Researcher: The surface this minibinder covers is a patch of helices and loops on a flavodoxin-like domain-containing protein from Actinoplanes.

The target: MKALVTYESIFGNTAVIARAIADGLRADFDVTVADVRTMPVIGDIDLLVVGAPTHAFSPSRPRTRAHATRKEATEARTAGVGVHAYLNYAPWLPGVHAAAFDTSMKMPSLPGSAARMADRRLRVLGCHMAGAPESFHVAAMSGPLVDGEPERAYRWARTLAEAVLTARRPTLLGLATVGSPGGPSPHEAARA

The starting binder: MAKKLSKKEREERADRFVALFGSEDIIKRDKIPGGAKTVEEFRKRLNAFLDQTEKEYEKRMKK

The predicted pose of the binder on its target:
Amino acid sequence: MKALVTYESIFGNTAVIARAIADGLRADFDVTVADVRTMPVIGDIDLLVVGAPTHAFSPSRPRTRAHATRKEATEARTAGVGVHAYLNYAPWLPGVHAAAFDTSMKMPSLPGSAARMADRRLRVLGCHMAGAPESFHVAAMSGPLVDGEPERAYRWARTLAEAVLTARRPTLLGLATVGSPGGPSPHEAARA
Amino acid sequence: MAKKLSKKEREERADRFVALFGSEDIIKRDKIPGGAKTVEEFRKRLNAFLDQTEKEYEKRMKK
């Protein structure tokens, strides 16, 4: 089986998590790890994992932006933009399993989640989600990762691998189709 | 999503993508390992990615 772990990272925290995920997958997958801005081709893969940072401060807060380092200002401006663009130009991916993660500070007031946004895009592309979107925590925007997060990422990757292996097993009752909800396609539900 | 674009439409989208994500300032600052070193290289890679993506789409639709 083949997996692509692709990510956006400015400070390296998301890249560390992506590598830990790839290590967790390598027992069952031939894994490619690449920054989304190198535009890795989504070919014949069984699992697509995408990750990006979630920035800690609002782009509409000029004072916060004015006091940030150049790298922090870059992350605030561009966090998630690379993954968003990559997924907007990705092909329709029926039969591909997927998962999304982010790196973020543990804050109640975070404006959003890059993992949740990526998960939504992957569902629109027709992916079967191998797990819920997951967050791995940093102490600050620049890092470091909270202790134990790379090991937790490895274990999370093992749960993704097990989900994919389970889904590829022969069905016991011919229930391979997941059409039970009967909801409209994402394209029909999309606004103009 | 969009199925197939004309060559001109793809160039216009590539120009927009480069302006948003592949500017000279971003490329020089970030120095992504294995990434493009120039705006021209970034655009070439983007077009190749879009070409491969269209092939993957058509291959999946024919099966």

Modeller: The structures, and every verdict on whether binding improves, are computed rather than measured. Each round compares a binder mutation with the incumbent, the best design so far.

Researcher: Tyr57, in helix 3, grazes target Pro91. Would you expect phenylalanine in its place to loosen the hold?

Modeller: No, the predicted hold is about the same, so the incumbent stays. The new ring rests on target Trp92, and the hydroxyl seems dispensable.

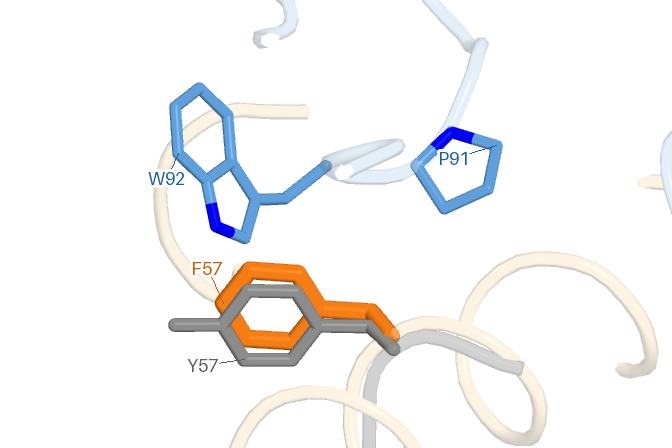
Phenylalanine (orange) in place of Tyr57 (gray), with target Pro91 and Trp92 in blue. Only one of the repeated predictions is pictured each time, with dashes for its possible hydrogen bonds; the discussion ignores those that don't recur across predictions.

Researcher: Arg13, in helix 1, lies against target Tyr89. Does isoleucine in its place hurt or help?

Modeller: It helps predicted binding and is carried forward. Isoleucine also meets Tyr89, and its compact, nonpolar shape may suit the ring better. Binder Arg45 and Gln52 gain hydrogen bonds to the target backbone.

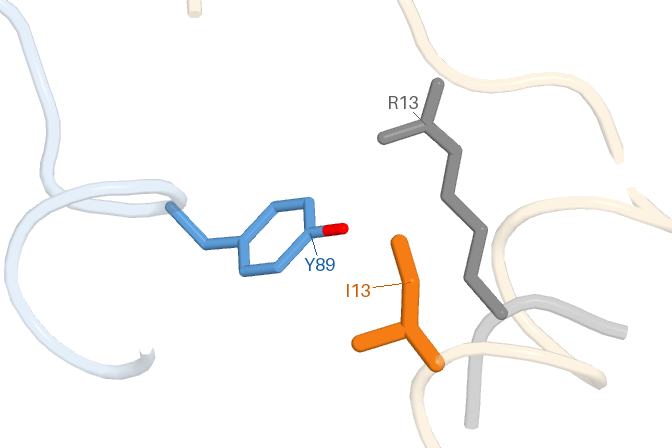
Isoleucine in place of Arg13, with target Tyr89.

Researcher: Loop residue Gly34 skims target Thr38. What is the expected effect of glutamate in its place?

Modeller: Essentially none is expected, so glycine stays. Glutamate hardly reaches Thr38 either, apparently finding no partner.

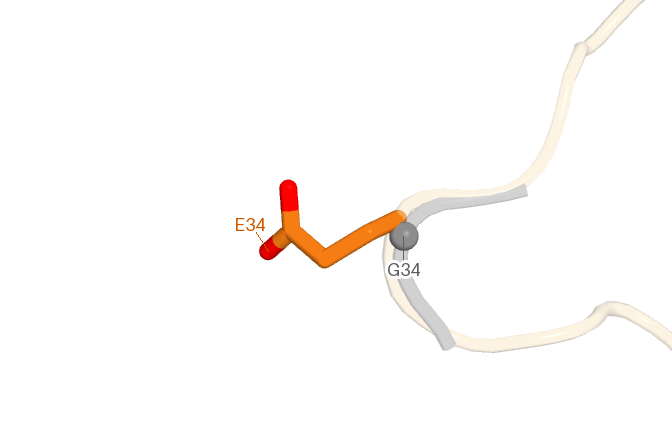
Glutamate in place of Gly34, with no target residue near enough to draw.

Researcher: Phe17, in helix 1, contacts target Met39, Ala85 and Tyr89. Is glutamine in its place beneficial?

Modeller: No, it is predicted to be detrimental. Of those partners, glutamine keeps only Tyr89, and contacts shift elsewhere. A polar amide probably covers this hydrophobic patch poorly.

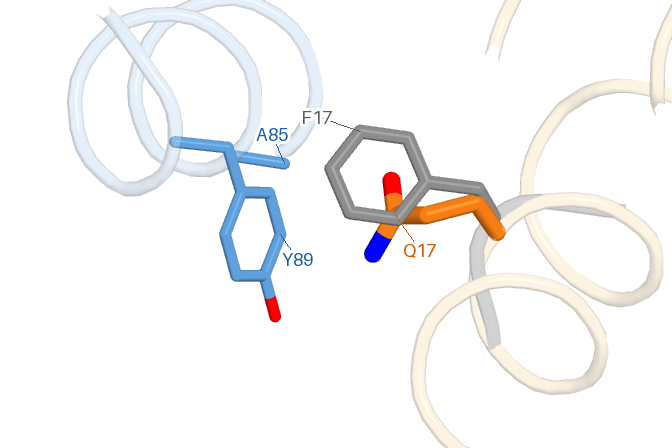
Glutamine in place of Phe17, with target Ala85 and Tyr89 and the old binder overlaid on the new pose.

Researcher: Phe42, in helix 3, leans on target Met39. Is leucine in its place likely to strengthen binding?

Modeller: No, modelled binding weakens. Leucine only brushes target Arg37 and Met39, suggesting it lacks the ring's reach.

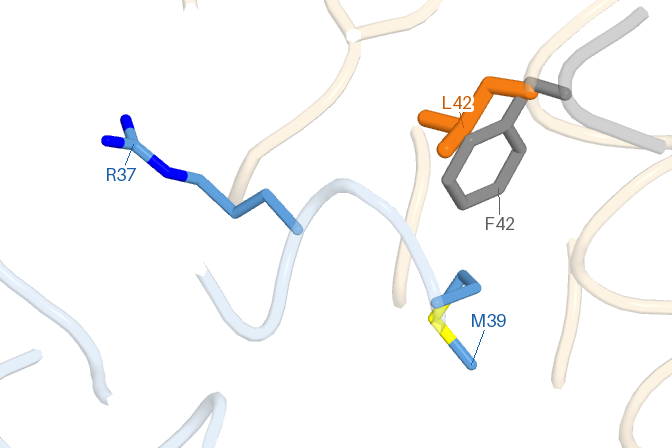
Leucine in place of Phe42, with target Arg37 and Met39.

Researcher: Loop residue Leu5 has no lasting target contact. Should I prioritize phenylalanine in its place?

Modeller: Yes, predicted binding rises, and this becomes the incumbent. Phe5 reaches target Tyr89, plausibly adding favorable packing between aromatic rings.

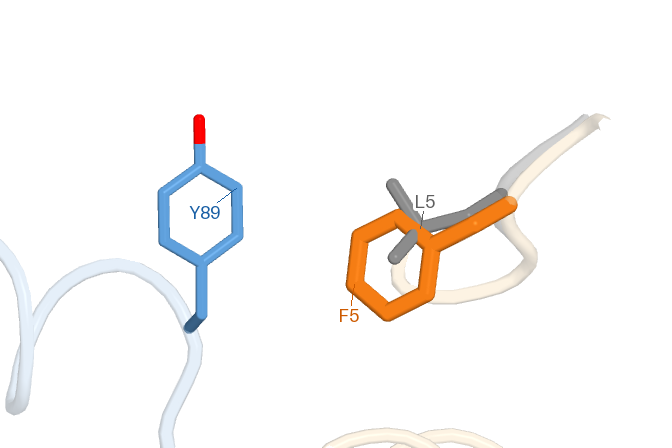
Phenylalanine in place of Leu5, with target Tyr89.

Researcher: Phe21, in helix 1, covers target Val36, Arg37, Met39 and Gly82. Would serine in its place loosen the hold?

Modeller: Yes, the predicted hold loosens greatly. Serine just grazes Arg37, probably leaving bare the surface that the ring buries.

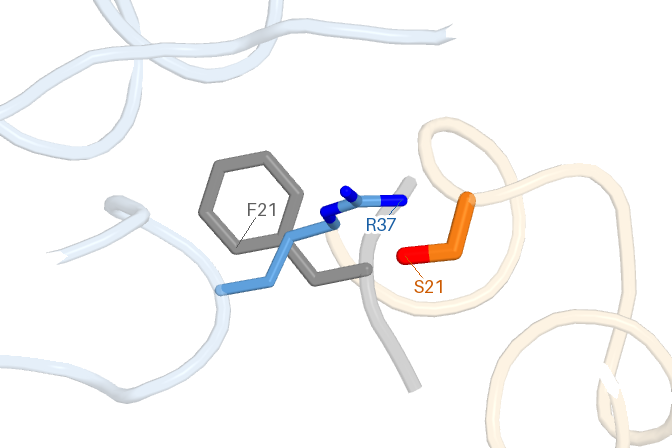
Serine in place of Phe21, with target Arg37 and the old binder overlaid on the new pose.

Researcher: Phe49, in helix 3, sits among target Met39, Tyr86, Tyr89 and Ala90. Say whether leucine in its place hurts or helps.

Modeller: It hurts predicted binding badly. Leucine keeps Met39 and Tyr86 but loses Tyr89 and Ala90. Though hydrophobic, it seems too small to span them all.

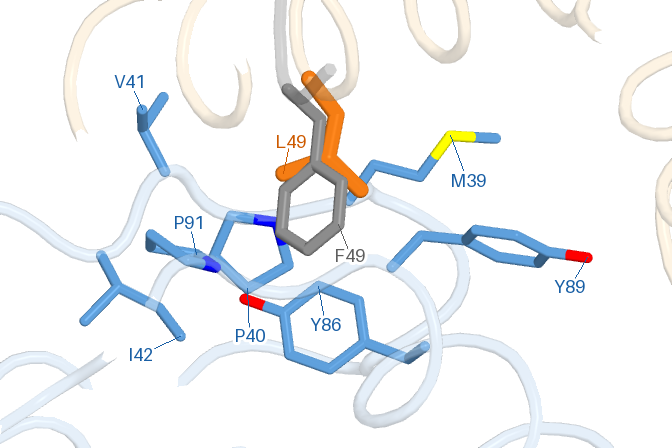
Leucine in place of Phe49, with target residues including Met39, Tyr86 and Tyr89.

Researcher: Back to Phe21 and its contacts with target Val36, Arg37, Met39 and Gly82. What should I expect from valine in its place?

Modeller: Binding is expected to diminish sharply. Valine retains only Arg37. Together with serine, this suggests the site needs bulk that a small side chain, polar or not, cannot supply.

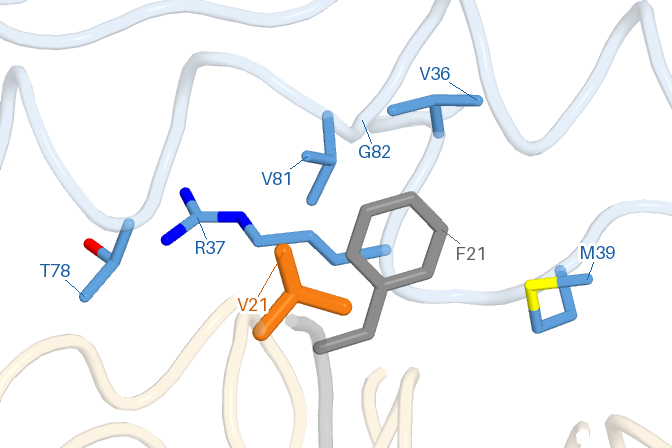
Valine in place of Phe21, with target residues including Val36, Arg37, Met39 and Gly82.

Researcher: Met1, at the binder's tip, makes no consistent target contact. Can histidine in its place be regarded as beneficial?

Modeller: No, it is computed to be detrimental. Histidine skims target Asn88 and Tyr89, while binder Phe17, Phe21 and Arg45 lose contacts. Those losses may matter, but the local contacts don't explain them.

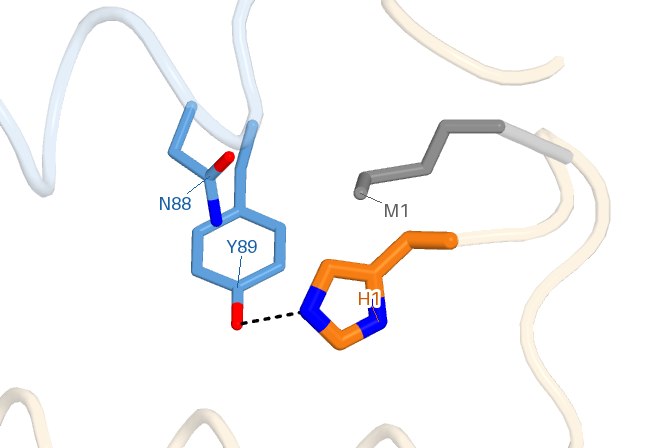
Histidine in place of Met1, with target Asn88 and Tyr89 and the old binder overlaid on the new pose.

Researcher: Leu46, in helix 3, scarcely meets target Met39. Is valine in its place likely to strengthen binding?

Modeller: Yes, that is the prediction, and valine joins the incumbent. It settles against Met39, perhaps because its shorter, branched shape fits the available space.

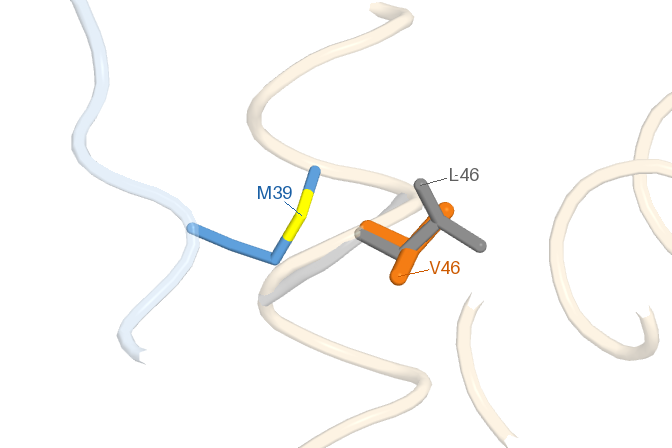
Valine in place of Leu46, with target Met39.

Researcher: Leu50, in helix 3, presses on target Tyr89. Does aspartate in its place deserve priority?

Modeller: No, predicted binding falls steeply. The binder cannot be placed reliably, so its new contacts are unknown. Burying a charge beside that ring may be the cost.

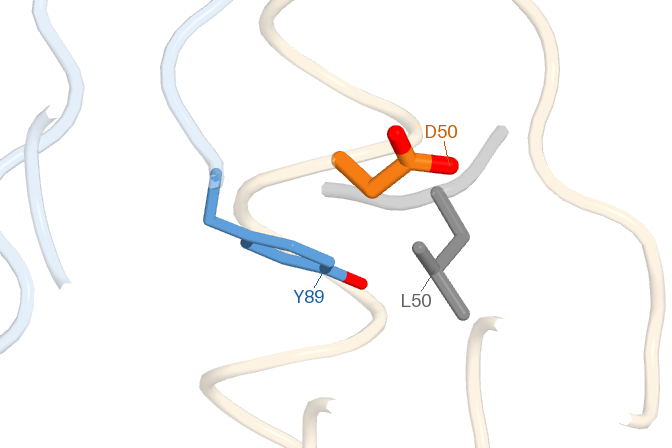
Aspartate in place of Leu50, with target Tyr89.

Researcher: Loop residue Ile32 touches target Asp35 and Arg37. Would threonine in its place loosen the hold?

Modeller: No, the modelled hold is about level, and isoleucine stays. Threonine keeps only Asp35, suggesting the packing on Arg37 here matters little.

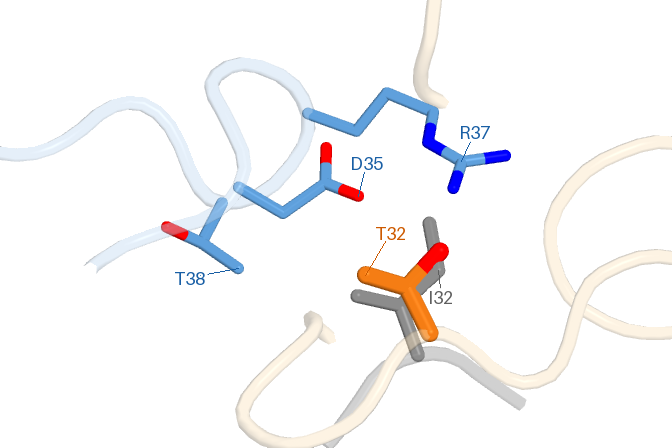
Threonine in place of Ile32, with target Asp35, Arg37 and Thr38.

Researcher: Gln52, in helix 3, contacts target Val41 and Pro91 and hydrogen-bonds to the backbone of target Ile42 and Gly43. Does alanine in its place hurt or help?

Modeller: Neither, by prediction, so the incumbent stands. Alanine loses those bonds and merely brushes Val41 and Ile42. Possibly the bonds only repay the cost of displacing water.

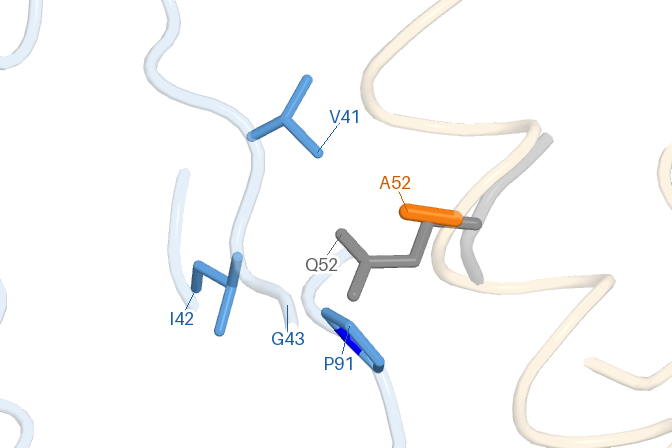
Alanine in place of Gln52, with target Val41, Ile42, Gly43 and Pro91.

Researcher: Binder Val46 now rests on target Met39. In short, what is the expected effect of methionine in its place?

Modeller: It is expected to diminish binding. Methionine still meets Met39, so contacts alone don't explain the drop. Since valine outranks both leucine and methionine, a short side chain may fit best.

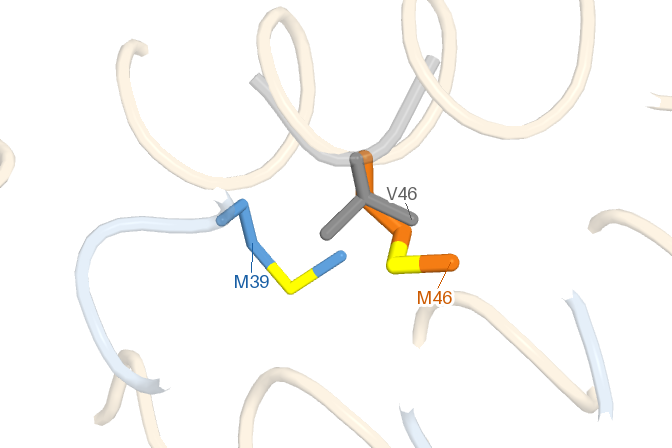
Methionine in place of Val46, with target Met39.

Researcher: Arg60, in helix 3, lies along target Trp92 and Pro94. Is glutamate in its place beneficial?

Modeller: No, it is predicted to be inconsequential. Glutamate keeps Trp92 but loses Pro94, and binder Gln52 loses its bond to target Ile42. The sign of the charge seems unimportant here.

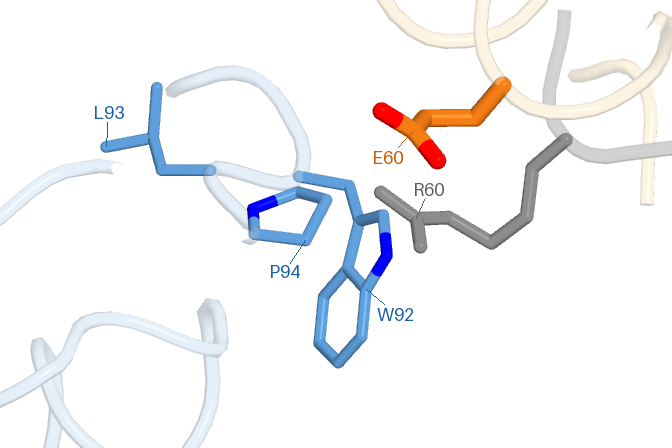
Glutamate in place of Arg60, with target Trp92, Leu93 and Pro94.

Researcher: Which design is best overall?

Modeller: The one with phenylalanine in place of Leu5, isoleucine in place of Arg13 and valine in place of Leu46. It is predicted to bind far better than the start, with a confidently modelled interface.

Its sequence: MAKKFSKKEREEIADRFVALFGSEDIIKRDKIPGGAKTVEEFRKRVNAFLDQTEKEYEKRMKK

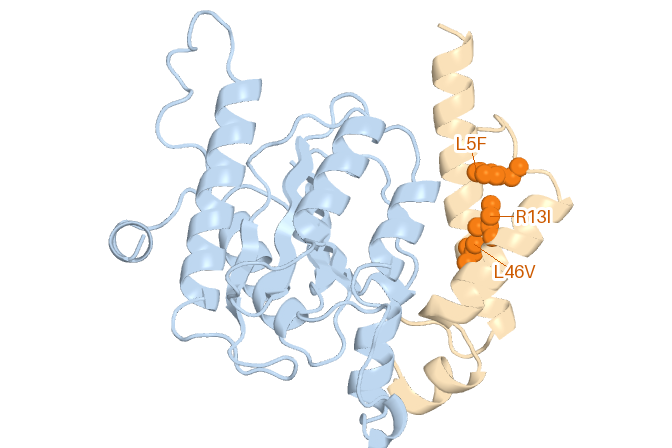
The final complex, target pale blue and binder pale orange, with binder Phe5, Ile13 and Val46 as orange spheres.

Researcher: What does this target want from a binder?

Modeller: The predictions favor well-fitted hydrophobic cover around target Met39 and Tyr89. On the binder, that means large aromatic rings at Phe17, Phe21, Phe42 and Phe49, compact Val46 against Met39, and nonpolar Phe5, Ile13 and Leu50 around Tyr89. Binder positions 32, 34, 52, 57 and 60 each tolerate the one substitution tried, without gaining from it. The predictions disfavor trading the rings at 17, 21, 42 and 49 for smaller or polar side chains, lengthening residue 46, and putting histidine at 1 or aspartate at 50.